How can a small helical protein cover a surface that mixes exposed hydrophobic side chains, backbone groups and charges of both signs? That is the chemical problem at this site on an exonuclease domain-containing protein from Aquirhabdus, and the candidate is a 71-residue minibinder with two helices. All structures and binding outcomes here are computed predictions, and none comes from an assay.

Target sequence: MSLENIPHRPIFIDCEASSLSARSFPIEVAWGSELGKIESYLINPSDIKEWVDWSEDSQRIHGISLKQLFEDGVDPHWLCQRMNESLAGQVLYSDVPRYDLRWIQALFTACGQSMTFVVGDAIWLMIRLMSQDVLAAPDVFDEPLFDILETTKKELGRQHRAAWDVEYLLHCWEKVNAATAE

Starting binder: MSIREQMREIQRKAFEMEQAAVEVIRNSDKNSPEFKATIARMQREMEEYYDKYMPLTDELIKLLRAEGIIK

Here is the predicted structure of the unmutated complex.
Amino acid sequence: MSLENIPHRPIFIDCEASSLSARSFPIEVAWGSELGKIESYLINPSDIKEWVDWSEDSQRIHGISLKQLFEDGVDPHWLCQRMNESLAGQVLYSDVPRYDLRWIQALFTACGQSMTFVVGDAIWLMIRLMSQDVLAAPDVFDEPLFDILETTKKELGRQHRAAWDVEYLLHCWEKVNAATAE
Amino acid sequence: MSIREQMREIQRKAFEMEQAAVEVIRNSDKNSPEFKATIARMQREMEEYYDKYMPLTDELIKLLRAEGIIK
């Protein structure tokens, strides 16, 4: 596997959602490829009839109320347009793509728009960078990556908000690059 | 095939699916019904793929911890 398939400045993405159920909807999204330039938006669900599933357990974790979404959230249609204009042809890397892809797809489906970008796996991206010759040396292991993930989490503290999670991934990426530059 | 090798096959396949979707986006009229249908299908396939292999990822993490390789 060659370095030509590893982006220099990957775009990381994270979502917060109303619940973890099949009917969950996104309530916050953030993305960015550089510290200090992370975009984030709360998402106003009020005009989307199907967006009603709300978990108090999820709210305890992310700290976002429905009232905040109504007052401070952006129009979902505008957000789809903003994302398609800003991110066309890009891969956005998530540490939990199963959920983030589902939530972003729910956003675009609710708005009758199609994504012009792709959601990929941030952990596999970092494994790929650190272990580029792993198939040639199958005993080589990913312990340094998991140490980086845990150390960075402890350094930053956990806040369960989308912009913080993107910042976390950006710091992890910096450490992975530093480790592979040796 | 070991769990580690299975994980790498998952990574390789996911990467191929990502690149195929990027290629479609770059080479298609984004306003066409054909583009919209193709992207919807590819995104659905990616969701199904992640759902199929999520438990294997969890199993790998458990194994690494049991062996003392990660903390």
């Amino acid at each position: 596997m060659s370095l030509e398939n590893i982006p220099h400045r990957p775009i990381f993405i994270d979502c917060e959602a109303s619940s973890l159920s099949a009917r969950s909807f996104p309530i916050e999204v953030a993305w960015g490829s550089e510290l200090g330039k992370i975009e984030s938006y709360l998402i106003n669900p009020s005009d989307i009839k199907e967006w009603v599933d709300w978990s108090e357990d999820s709210q305890r974790i992310h700290g976002i109320s429905l009232k905040q979404l109504f007052e401070d959230g952006v129009d979902p249609h505008w957000l789809c347009q903003r994302m398609n204009e800003s991110l066309a042809g890009q891969v956005l890397y998530s540490d939990v793509p199963r959920y983030d892809l589902r939530w972003i797809q729910a956003l675009f489906t609710a708005c009758g728009q199609s994504m012009t970008f792709v959601v990929g796996d941030a952990i596999w991206l970092m494994i790929r960078l650190m272990s580029q010759d792993v198939l040639a040396a199958p005993d080589v292991f990913d312990e340094p990556l998991f140490d980086i993930l845990e150390t960075t989490k402890k350094e930053l503290g956990r806040q369960h908000r989308a912009a913080w999670d993107v910042e976390y991934l950006l710091h992890c990426w910096e450490k992975v690059n530093a480790a592979t530059a040796e | 095939m070991s769990i580690r090798e299975q994980m790498r096959e998952i990574q390789r396949k996911a990467f191929e699916m990502e690149q195929a979707a990027v290629e479609v986006i770059r080479n298609s009229d984004k306003n066409s019904p054909e583009f919209k249908a193709t992207i919807a299908r590819m995104q659905r396939e990616m969701e199904e793929y992640y759902d199929k292999y999520m438990p294997l990822t969890d199993e790998l993490i458990k194994l690494l911890r049991a062996e003392g390789i990660i903390k």

Mutations are always in the binder. Each variant is built on the running best, initially the starting binder, and compared with it.

## Variant 1: positions 10 and 22

Problem. Is the binder predicted to bind better or worse after I10V+V22N?

Solution. Worse, apparently. In helix 1, I10 rests on target W124, while V22 grazes target G89, V91 and V118. The variant cannot be placed reliably on the target, so there are no new contacts to explain the loss or assign it to either mutation.

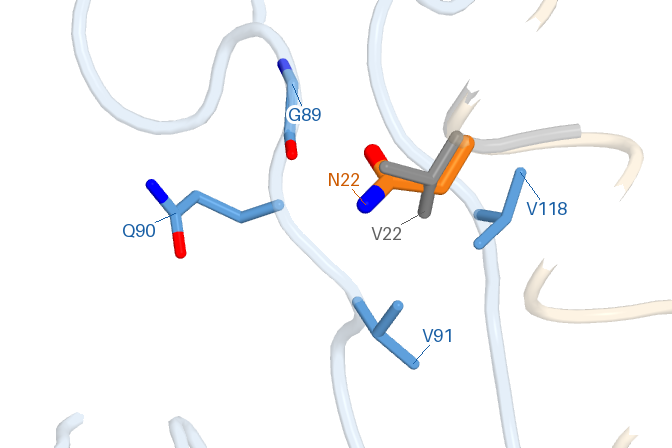
V22N near target G89, V91 and V118, with the old side chain gray, the new one orange and target residues blue. The close-ups each come from a single predicted structure, whose polar contacts are dashed; a bond that most other predictions lack is treated as absent in the text.

## Variant 2: two tyrosines

Problem. What happens to predicted affinity when F15Y+I25Y is introduced?

Solution. It falls. In helix 1, F15 lies against target N5 and R128, and I25 against target G89, T116 and F117. Tyrosine may fit the isoleucine site poorly, but with no dependable model of the complex, that is conjecture. The starting binder remains the running best.

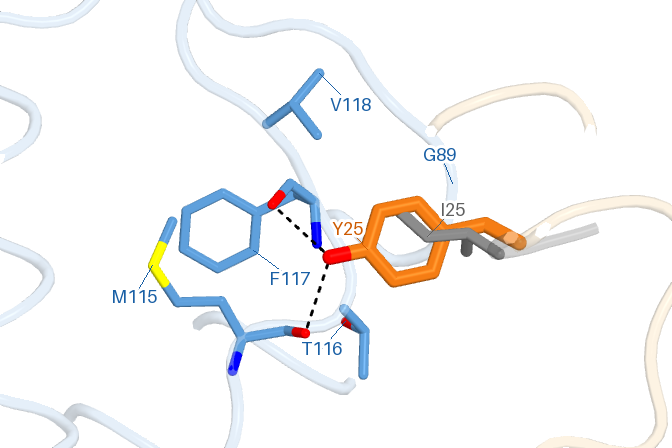
I25Y beside target G89, T116 and F117.

## Variant 3: positions 54 and 64

Problem. Going by predicted binding, is M54S+L64R an order to regret?

Solution. No, predicted binding improves greatly. In helix 2, M54 only leans on target R98, whereas serine adds a hydrogen bond to it. L64 contacts target F141 and F146, whereas arginine forms a salt bridge with target D142. The binder shifts, bringing its R12 onto target L135 and its E47 onto target Q105. Better polar pairing plausibly helps, though neither mutation is isolated. This becomes the running best.

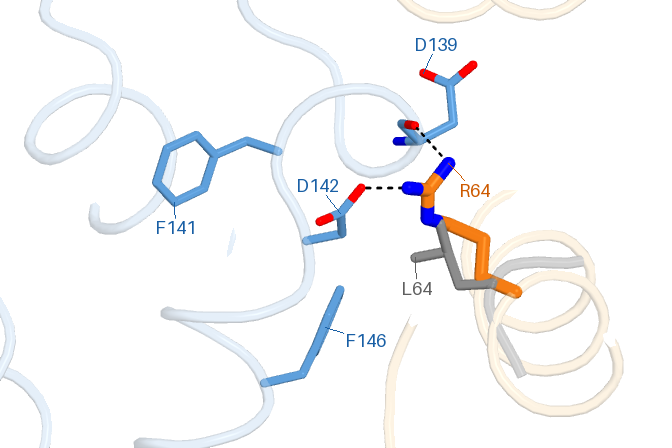
L64R among target D139, F141, D142 and F146.

## Variant 4: two phenylalanines

Problem. Should binding be stronger or weaker after Q11F+I25F?

Solution. Weaker, by prediction. In helix 1, F11 keeps glutamine's contact with target W124 and adds target I127, while F25 spreads over target G89, Q90 and T116 through V118. However, the binder moves, and its E47 and Y50 lose target Q105 and R98, respectively. Extra bulk on one helix may unseat the other, and both mutations are dropped.

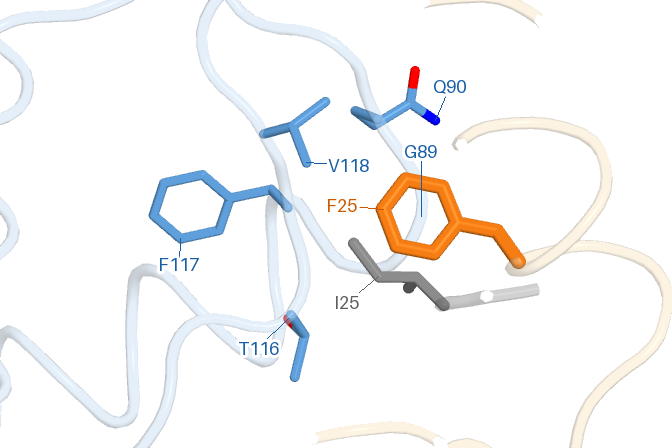
I25F beside target G89, Q90, T116, F117 and V118.

## Variant 5: acid to amide

Problem. How does computed affinity respond to E47Q?

Solution. It rises sharply. In helix 2, E47 sits against target L101 and Q105. Glutamine keeps the L101 contact, adds target R102, and hydrogen bonds to the backbone of target R98 and R102. An amide can donate hydrogen bonds, which a carboxylate cannot, and this probably underlies the gain. As the binder resettles, its A14 and Y50 meet target W124 and its P55 meets target R98. E47Q joins the running best.

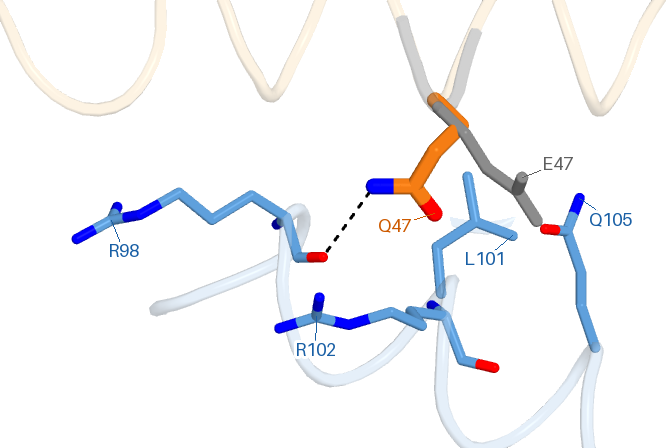
E47Q among target R98, L101, R102 and Q105.

## Variant 6: position 19

Problem. Would ordering Q19M be a cause for regret?

Solution. Not really; predicted binding is about the same. Q19 in helix 1 only brushes target V91, and methionine merely adds a glancing touch on target N5. There seems to be little surface to bury here, and Q19 stays.

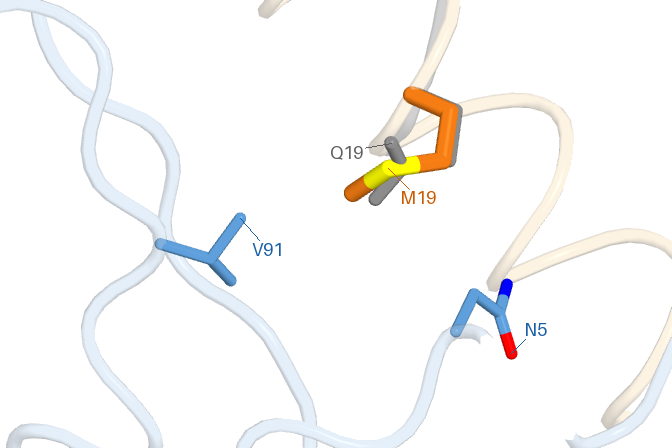
Q19M near target N5 and V91.

## Variant 7: positions 15 and 25

Problem. Is binding expected to be better or worse after F15Y+I25R?

Solution. Far worse, in the prediction. Y15 keeps phenylalanine's contact with target R128, adds target V134 and hydrogen bonds to the backbone of target S2. R25 gives up isoleucine's hold on target T116 and F117 for target G89, and binder E18 slips off target V118 as the pose changes. Lost packing along this strand is the likelier cause, although the pair cannot prove it. Neither mutation is kept.

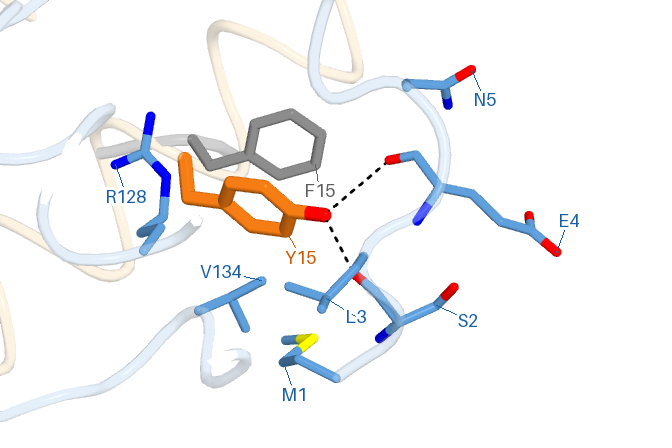
F15Y near target S2, R128 and V134.

## Variant 8: position 40

Problem. What does A40S do to predicted affinity?

Solution. Affinity holds steady in the model. Neither alanine nor serine makes a lasting target contact from this helix 2 position, so the hydroxyl presumably finds no partner there. The running best is unchanged.

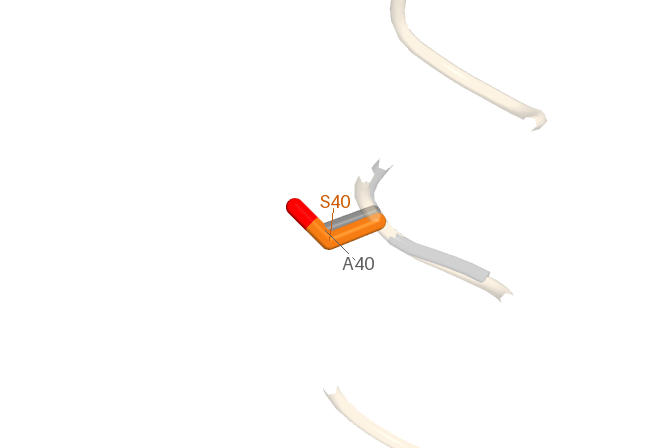
A40S, with no target residue close enough to draw.

## Variant 9: position 39

Problem. As far as binding goes, would one regret ordering I39F?

Solution. Not especially; computed binding is similar. I39 in helix 2 scarcely reaches target M115, while phenylalanine settles against target M115, F117 and V118. Binder R26, however, loses its hydrogen bond to the backbone of target G89. Gains and losses may cancel, and I39 stays.

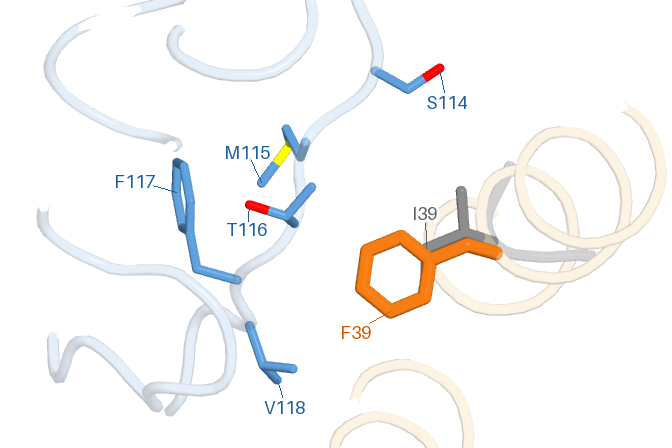
I39F beside target M115, F117 and V118.

## Variant 10: positions 25 and 39

Problem. Would the modelled binder hold better or worse after I25R+I39F?

Solution. Worse, it seems. R25 leaves target T116 and F117 and hydrogen bonds to the backbone of target G89. F39 covers the vacated surface, but in the altered pose binder E18, R26 and K30 lose target V118, G89 and T116, respectively. The ring apparently makes up for isoleucine only in part, if at all, and the pair is discarded.

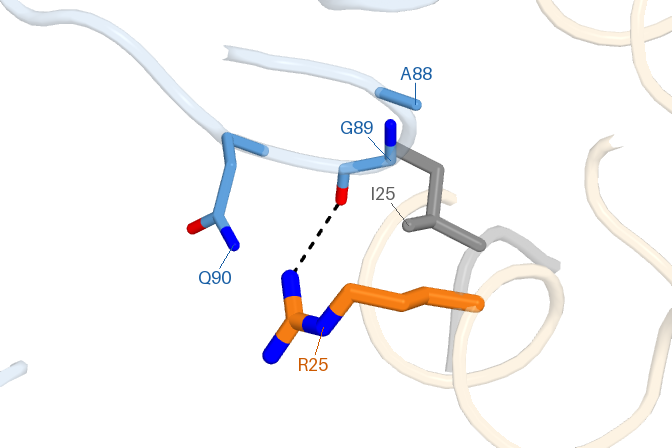
I25R near target A88, G89 and Q90, with the old binder laid onto the new pose.

## Variant 11: positions 15 and 39

Problem. Where does predicted affinity go with F15Y+I39F?

Solution. It stays about level. Y15 retains target R128 and adds target E4 and N5, while F39 lies on target M115 and V118. The binder shifts, losing contacts from its R26 to target G89 and its Q47 to target R102. Since I39F alone is also neutral, tyrosine at position 15 appears tolerated. Neither is carried forward.

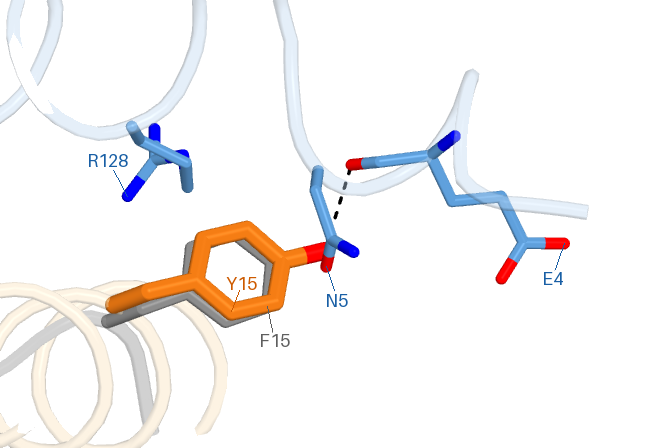
F15Y beside target E4, N5 and R128.

## Variant 12: positions 14 and 22

Problem. Is A14P+V22L an order to regret on binding grounds?

Solution. Not really; predicted binding hardly changes. Proline touches target W124 as alanine does, and position 22 stays at the fringe, near target V91. Proline usually strains a helix, and the contacts do not clearly explain why helix 1 tolerates it. The running best stands.

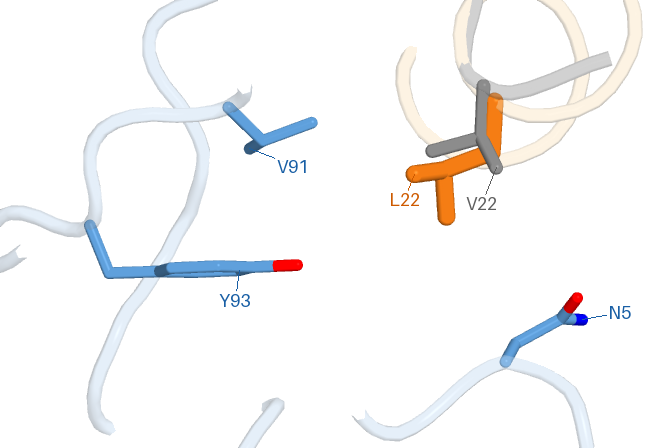
V22L near target N5, V91 and Y93, with the old binder superimposed on the new pose.

## Variant 13: position 25

Problem. Is the binder expected to do better or worse with I25R alone?

Solution. Far worse. Arginine again trades packing against target T116 and F117 for a hydrogen bond to the backbone of target G89, and binder E18, R26 and K30 again lose contacts. This single mutation could account for the predicted losses in variants 7 and 10, and it suggests that the patch needs a compact hydrophobic partner. I25 stays.

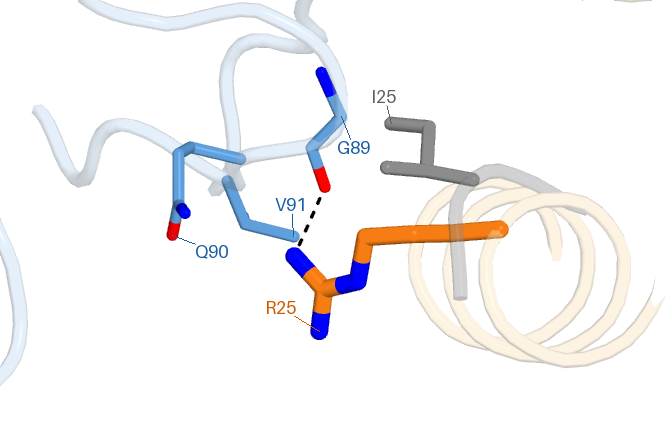
I25R near target G89, Q90 and V91, with the old binder overlaid on the new pose.

## Variant 14: positions 53 and 64

Problem. What happens to computed affinity with Y53V+R64I?

Solution. It drops. In helix 2 of the running best, Y53 rests on target W124, while R64 now pairs with target E143 and lies against target F146. Both shorter replacements only skim the target, and binder D58 loses its salt bridge with target R98. Lost reach, lost charge or both could be responsible, and neither mutation is kept.

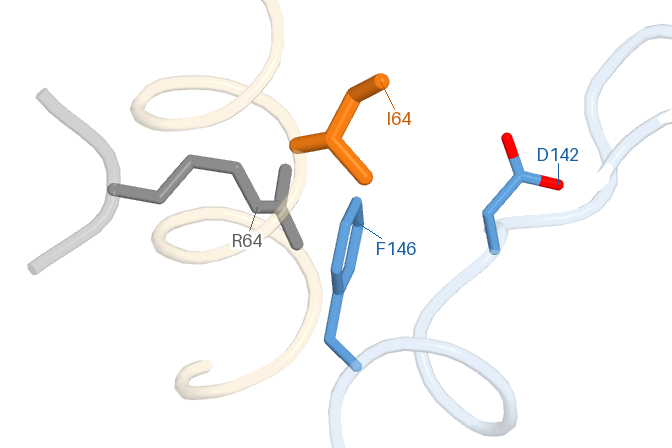
R64I near target D142 and F146, with the old binder laid onto the new pose.

## Variant 15: positions 15 and 18

Problem. Would one regret ordering F15L+E18R?

Solution. No, predicted binding improves. In helix 1, position 15 moves from target R128 to target L3 and E4. Position 18 exchanges target V118 for target G120 and a salt bridge with target E4, despite the like charge of target R128 nearby. Binder M7 gains target D139, and binder Q11 gains target L135 and the A136 backbone, while binder A14 and Y50 lose target W124. The new pairings may outweigh the repulsion, but the credit cannot be divided. Both mutations are kept.

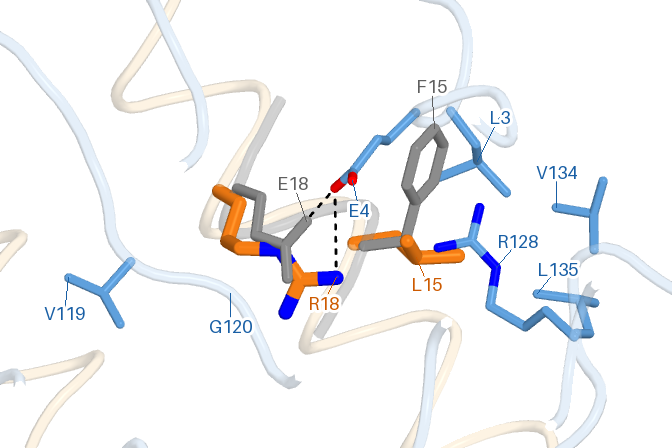
E18R and F15L among target L3, E4, G120 and R128.

## What this target wants

The overall best design carries F15L+E18R+E47Q+M54S+L64R and is predicted to bind far better than the starting binder, with a confidently modelled interface.

Final binder: MSIREQMREIQRKALEMRQAAVEVIRNSDKNSPEFKATIARMQREMQEYYDKYSPLTDELIKLRRAEGIIK

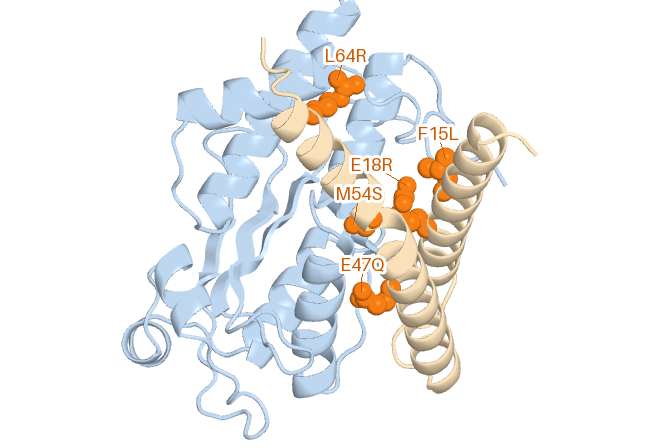
The final complex, with the target pale blue, the binder pale orange and side chains that differ from the start as orange spheres.

On binder helix 2, the predictions favor polar side chains with specific partners. The clearest case is glutamine at 47, bonding to the backbone of target R98 and R102. Serine at 54, beside target R98, and arginine at 64, near target D142 and E143, are supported as a pair. The binder's aromatic Y50 and Y53 supply packing around target L101 and W124.

On helix 1, they favor a compact hydrophobic isoleucine at 25 against target T116 and F117, and leucine at 15 together with arginine at 18 near target E4. The mutations tried at 19, 39 and 40 offer no predicted gain. Above all, the predictions argue against arginine at 25. On the weaker evidence of paired mutations, they also discourage aromatic rings at 25 and shortening Y53 and R64 together.